Researcher: The target is uracil-DNA glycosylase from a bacterium of the Terrabacteria group, a repair enzyme that removes uracil from DNA. Its sequence is MGATLMSDRLGDWVQAAPLLAAGYHLDVLAAVAARREQETVYPAEERVFYALERTPFAAVQVIIVGQDPYHGAGQADGLAFSVPEGVAAPPSLRNIFREVARDVYAGAPPSFSTDLTHWADKGVLLLNTILTVAMGKPGSHRGLGWEALTDDILMALHEQREGLVFMLWGAHAQARRALMDGQRHLILEAPHPSPLAAHRGFFGCGHFSRANAYLRAHGKRAICW

The starting design is a 63-residue minibinder: MSKEERRRAKLRADVRMFRGYLKEFKGKYKAYKKAGNKAKAAFYKQMIGIFEPLLRRALRQLA

Folding the sequences together gives this model.
Amino acid sequence: MGATLMSDRLGDWVQAAPLLAAGYHLDVLAAVAARREQETVYPAEERVFYALERTPFAAVQVIIVGQDPYHGAGQADGLAFSVPEGVAAPPSLRNIFREVARDVYAGAPPSFSTDLTHWADKGVLLLNTILTVAMGKPGSHRGLGWEALTDDILMALHEQREGLVFMLWGAHAQARRALMDGQRHLILEAPHPSPLAAHRGFFGCGHFSRANAYLRAHGKRAICW
Amino acid sequence: MSKEERRRAKLRADVRMFRGYLKEFKGKYKAYKKAGNKAKAAFYKQMIGIFEPLLRRALRQLA
């Protein structure tokens, strides 16, 4: 897949994010390609930028920041927290669905799909700060250049858009808070949805209904979670 | 247009783009540094550090 074809798939992100416009992501992909010669890397190459492909820059309404992809076989699909249809929801995703059920559906939710593409299609950018990972080795692709790229993407949204919702769950995602201010956007923070932290305040955080209230107050369509 | 002509046209466009971004980022770096916003100043310093080598590479390829 050539650099021009990859850039076409990124659509309006190429104009919005300076590092994508510059082709910096191609340098990072080259470093990842070297890693793929030595290890199994998730997600599959064609899914690495899936979040950006499914949620164009102009369509973003909500940003959910993850850390890096799931490192087990068959799990990572290119969207933060998402796994393919038919794959068992990992613990953090189960806890997200529990809070959505409580917060939005009064405990009577529809059947949730583990594949969160339908959220992405409604303007939810499900963005990990590191877009690749080695099998079985969480955090293993820190320092390849992903962090600069995804910070650039978050900054482009913050500076060029208005009335967005940023959901920062856990210390890793919350480290990005320093690049933001709450006058242009709604910044929602909670503990991480993992079982290790969710009882410390992720459950009951109400982020999904609060996001919808904010979007409607700013003339935007609410998300059908 | 030949392959080489397309390549050089792309490189010239890249040089213009990189210079434009570098001008913007240097201005923002100075402004955030003056305002005491360390996190945003560091962000733009990092962007300058990424774009300067990209510009140099594009210029070498045009030479």

Where does it sit?

Modeller: On a mostly helical site. One side has target residues P18, L19, A21, A22, Y24 and D27; the other has A148, D151, D152, M155, H158, E159, A178 and L179, with M180 and D181 in a loop. The binder meets it with two helices. All structures here, and every rise or fall in binding, are computed predictions that no measurement has checked.

Researcher: The first trial pairs M17F with F25M in the binder's first helix. M17 rests against the target's A21, and F25 against its P18. What happens?

Modeller: Computed binding goes down sharply. F17 reaches both A21 and A22, but M25 has no stable contact, and the binder's M47 comes away from P18. Losing the ring against that proline may be the cost, though the two swaps can't be separated. The starting design remains the current lead.

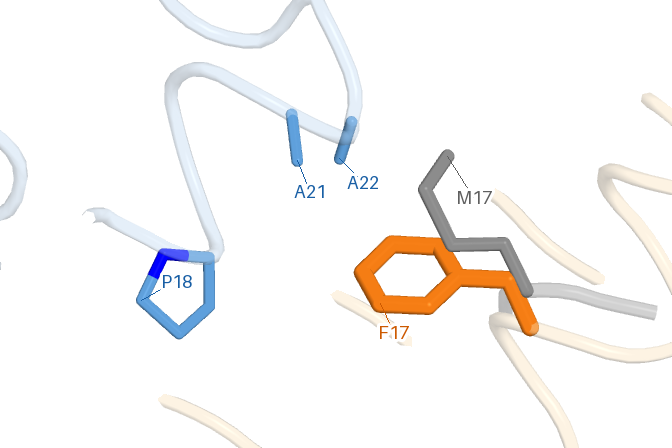
M17F beside target residues P18, A21 and A22, with the old side chain gray, the new one orange and the target's residues blue. The close-ups each come from a single predicted structure, whose polar contacts are dashed; the description keeps to bonds found in a majority of the models.

Researcher: What about M47F, in the second helix? The methionine lies against the target's P18, L19 and D152.

Modeller: It comes out behind in the prediction and is dropped. F47 keeps L19 and D152 but not P18, while the binder's F43 picks up L179. A flexible chain may fit this spot better than a rigid ring.

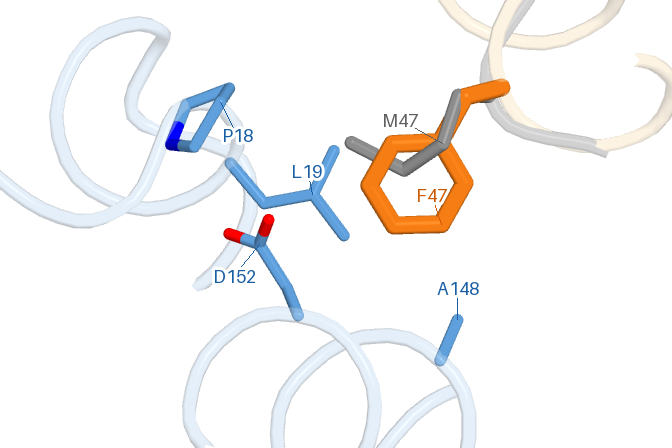
M47F with target residues P18, L19, A148 and D152.

Researcher: And K40R? This second-helix lysine forms a salt bridge with the target's E159 and leans on L179.

Modeller: That swap is predicted to be beneficial, and it gives us a new lead. R40 keeps both interactions and adds a hydrogen bond to the backbone of L179. Arginine's broad guanidinium group can serve an acid and a backbone carbonyl together, which may help, although lysine already supplies the charge.

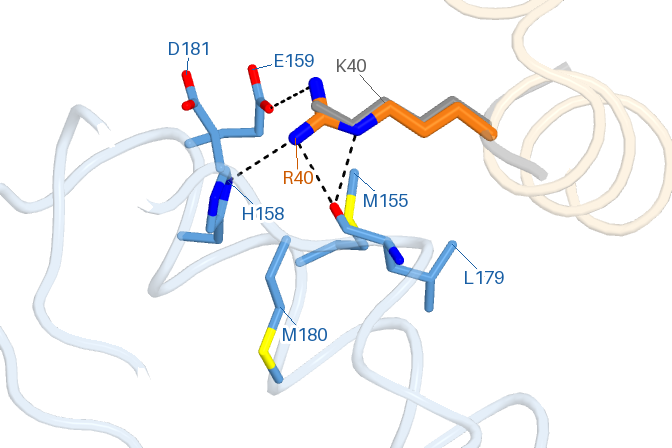
K40R with target residues M155, H158, E159, L179, M180 and D181.

Researcher: Next are M17W and K28Q, both in the first helix. M17 sits on the target's A21, and K28 only grazes E159.

Modeller: The pair falls far behind the current lead in the prediction. W17 hardly reaches A21, and Q28 holds no contact. Tryptophan may be too bulky to settle there, or removing a positive charge near E159 may hurt. Both variants with a ring at 17 fare badly, but each carries a second swap.

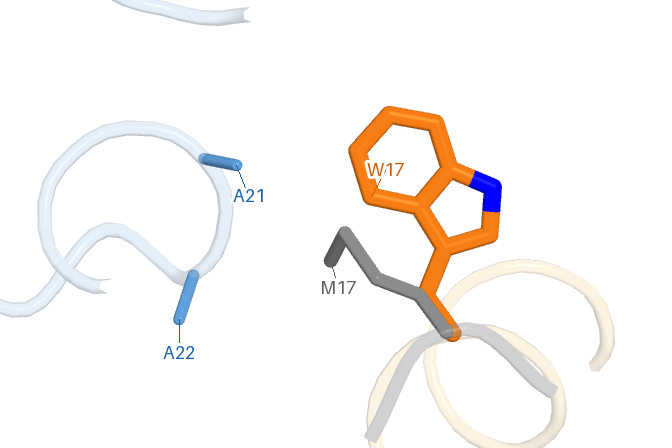
M17W with target residues A21 and A22.

Researcher: Suppose we combine Y21H and R40E. The binder's Y21 lies on the target's P18, while R40 engages E159 and L179.

Modeller: Computed binding drops steeply, and the binder can't be placed with confidence, so there are no new contacts to read. Glutamate at 40 would face the like charge of E159, and histidine offers P18 a smaller, more polar ring. Either could contribute.

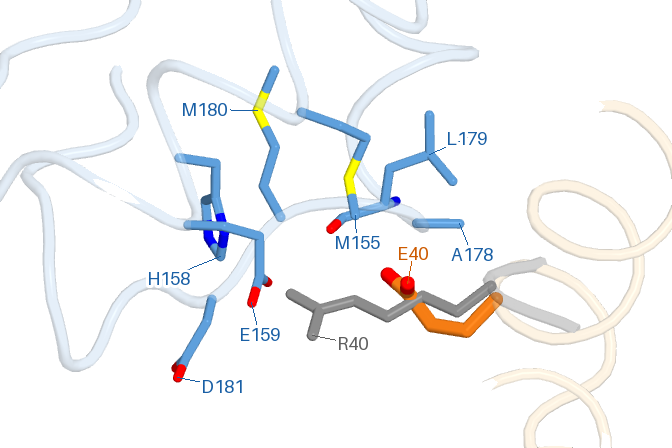
R40E, overlaid on the earlier design's pose, with target residues M155, H158, E159, A178, L179, M180 and D181.

Researcher: How does I50D do? That isoleucine, in the second helix, nestles against the target's L19 and Y24.

Modeller: It is predicted to be strongly deleterious, with no reliable binding pose. Aspartate would put a charge against a nonpolar patch, probably giving up water without finding a partner in return.

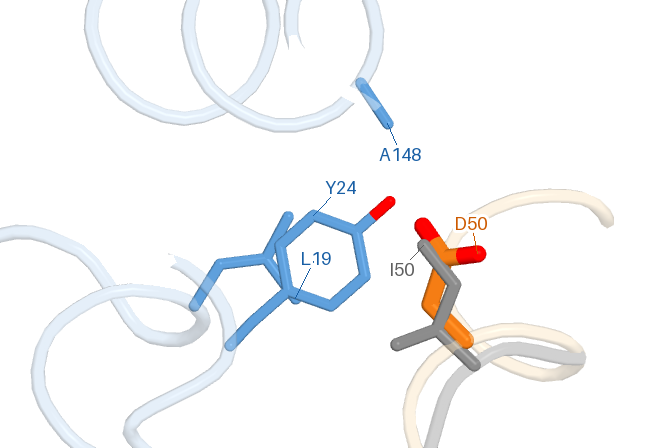
I50D, overlaid on the earlier design's pose, with target residues L19, Y24 and A148.

Researcher: Now Y32R, in the first helix. The tyrosine just brushes the target's E159.

Modeller: Computed binding is about level, so the current lead stays. R32 makes no lasting contact with the target. An acid nearby doesn't guarantee a salt bridge, and this position seems peripheral.

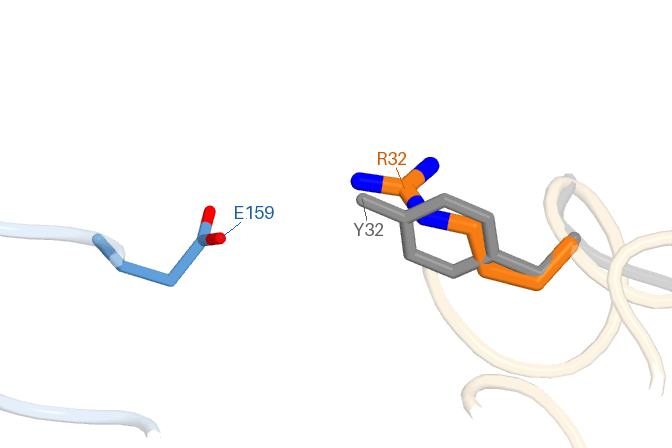
Y32R with target residue E159.

Researcher: What does F51W do? F51, in the second helix, fits against the target's P18, L19 and A22.

Modeller: It comes out far behind in the prediction, and the binder's placement becomes uncertain. Tryptophan is aromatic too, so the likely trouble is shape: its double ring may overfill a space that suits phenylalanine.

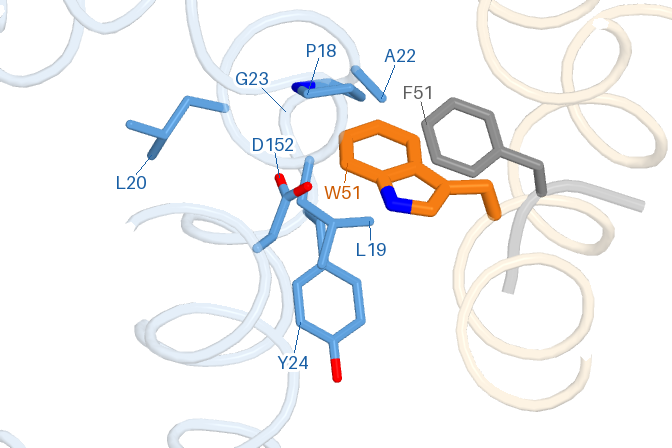
F51W, overlaid on the earlier design's pose, with target residues P18, L19, L20, A22, G23, Y24 and D152.

Researcher: Take R40V with I50F. R40 pairs with the target's E159 and bonds to the L179 backbone; I50 contacts L19 and Y24.

Modeller: Computed binding goes down a long way, and no trustworthy pose emerges. Valine lacks the reach and charge for those polar interactions, while phenylalanine may crowd L19 and Y24. The blame can't be divided.

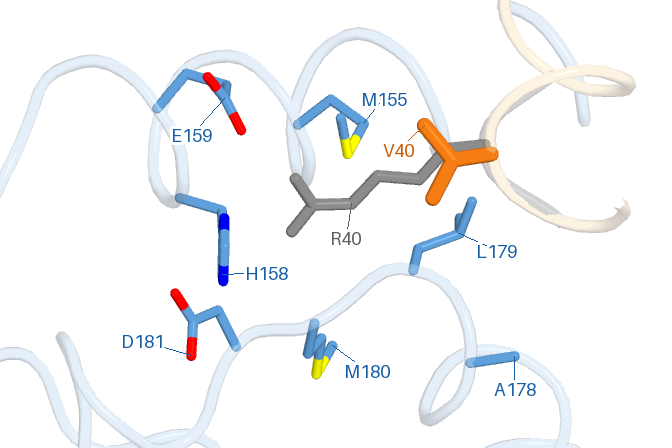
R40V, overlaid on the earlier design's pose, with target residues M155, H158, E159, A178, L179, M180 and D181.

Researcher: And F43M with Q46E, both in the second helix? F43 spreads across the target's D151, D152 and M155, and Q46 skims A148.

Modeller: Together they are predicted to be highly deleterious, leaving the pose unresolved. Methionine gives up a broad, flat face, and glutamate brings negative charge toward an already acidic helix. Both are plausible causes.

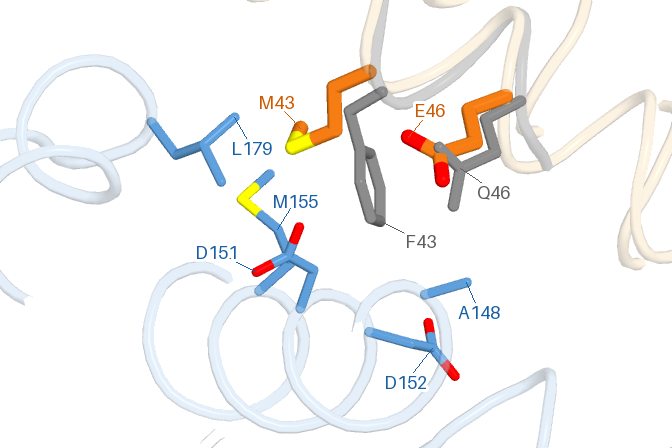
F43M and Q46E, overlaid on the earlier design's pose, with target residues A148, D151, D152, M155 and L179.

Researcher: Consider R40Y with F43K. Again, R40 holds the target's E159 and L179, and F43 covers D151, D152 and M155.

Modeller: This variant lands well behind in the prediction, also without a dependable pose. Lysine might seem a match for the aspartates, but it sacrifices the ring's packing, and tyrosine can't form a salt bridge with E159. Having a ring and a positive charge is evidently not enough; their positions probably matter.

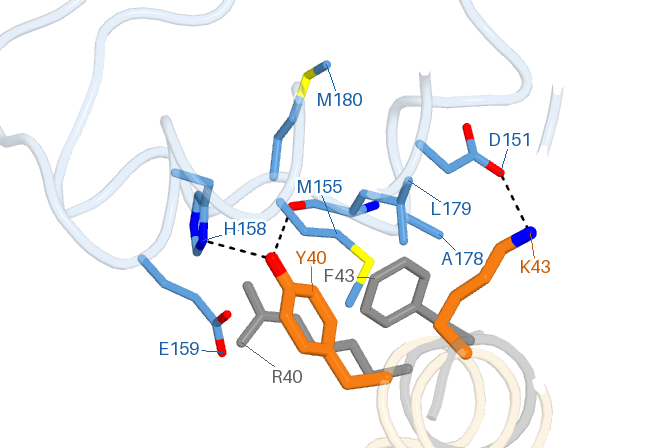
R40Y and F43K with target residues D151, M155, H158, E159, A178, L179 and M180.

Researcher: What about Y21F and E24Q in the first helix? The binder's Y21 rests on the target's P18, and E24 has no consistent contact.

Modeller: Computed binding goes up, and both swaps join the current lead. F21 keeps P18 and also touches the target's A21, while Q24 stays out of contact. Shedding the hydroxyl may suit that nonpolar surface, and shedding a negative charge may suit an acidic site. Neither swap is tested alone.

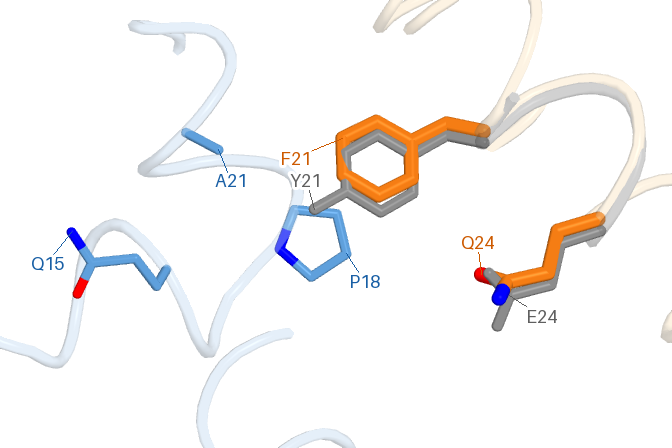
Y21F and E24Q with target residues Q15, P18 and A21.

Researcher: Then Q46N and P53H, in the second helix. Q46 makes glancing contact with the target's A148, and P53 makes none that persists.

Modeller: The pair comes out ahead in the prediction and is carried forward. N46 still only skims A148, and H53 stays clear of the target, so the contacts don't explain the gain. Proline disrupts helical hydrogen bonding, so replacing it might steady the helix, but that is conjecture.

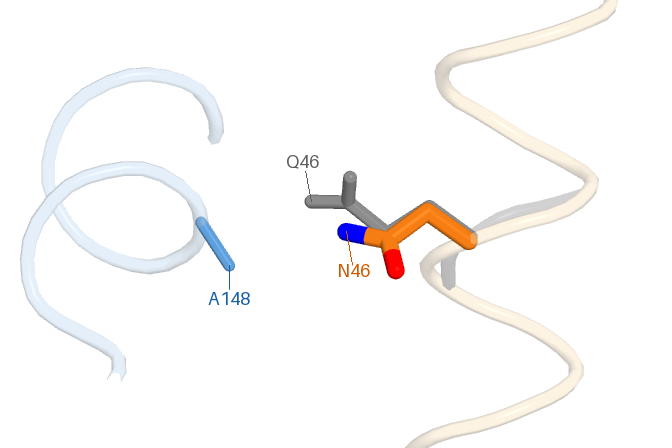
Q46N with target residue A148.

Researcher: How about N37D, in the loop between the binder's helices? N37 lightly touches the target's A178.

Modeller: It is predicted to be neutral and isn't kept. D37 touches A178 just as lightly. Meanwhile R40 loses its E159 salt bridge and a hydrogen bond to H158 that it has in the current lead, but gains one to the M180 backbone. The arginine seems able to trade partners at little cost.

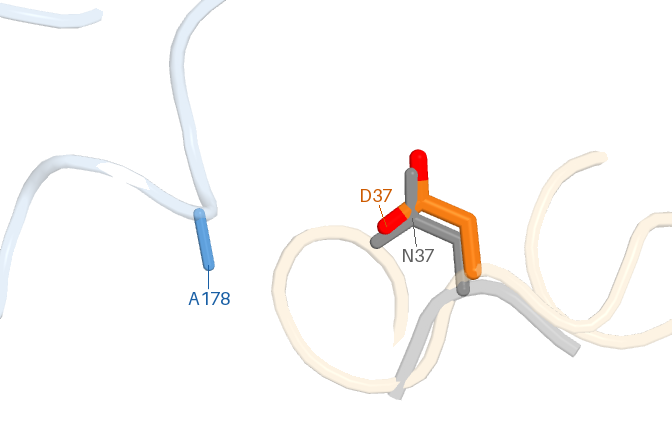
N37D with target residue A178.

Researcher: And R40K? In the current lead, R40 lies along the target's M155 and L179, pairs with E159, and hydrogen-bonds to H158 and the L179 backbone.

Modeller: Computed binding is essentially unchanged, so arginine stays. K40 keeps the packing and salt bridge without those hydrogen bonds. That tempers the earlier gain from K40R: arginine's edge may depend on the surrounding sequence, and a long, positive side chain may be what matters most.

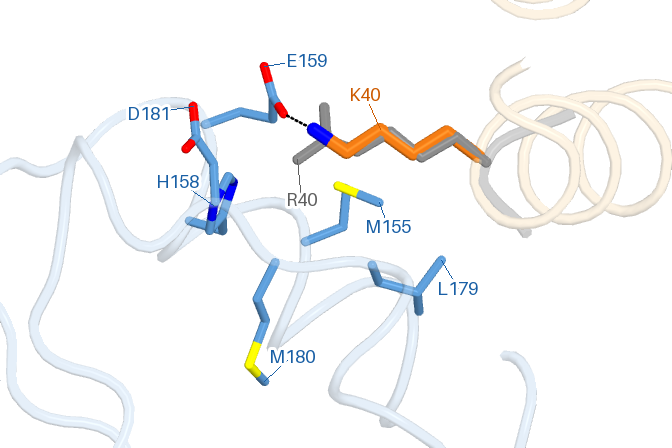
R40K with target residues M155, H158, E159, L179, M180 and D181.

Researcher: Which design is best overall?

Modeller: The one carrying Y21F, E24Q, K40R, Q46N and P53H. It comes out far ahead of the start in the prediction, with a confidently modelled interface. Its sequence is MSKEERRRAKLRADVRMFRGFLKQFKGKYKAYKKAGNKARAAFYKNMIGIFEHLLRRALRQLA

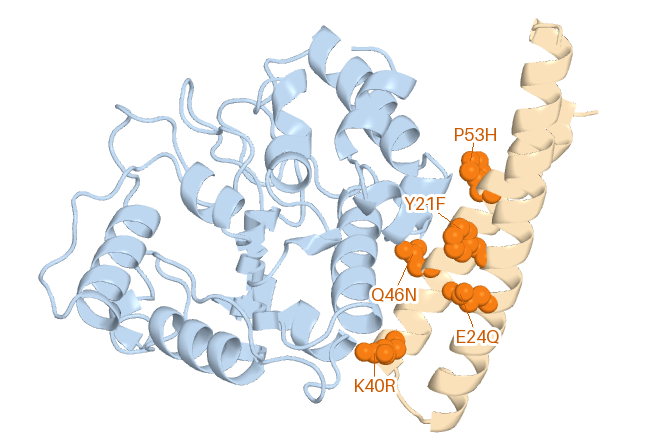
The whole final complex, with the target pale blue, the binder pale orange and the side chains that differ from the start as orange spheres.

Researcher: So what does this target want from a binder?

Modeller: The predictions favor closely fitted nonpolar side chains over the target's P18, L19, A21, A22 and Y24. The binder supplies M17, F18, F21 and F25 from its first helix, and M47, I50 and F51 from its second. Across the site, they favor F43 lying over D151, D152 and M155, and arginine or lysine at 40 reaching E159 and L179. The binder's A39 against A178, Y44 against M155 and R57 paired with D27 complete the interface, though these, like F18, are never varied.

Single swaps argue against a ring at 47, a larger ring at 51 and an acid at 50. Paired swaps suggest, less firmly, avoiding rings at 17 or 50, histidine at 21, an acid at 46, and the loss of either the positive charge at 40 or the phenylalanines at 25 and 43.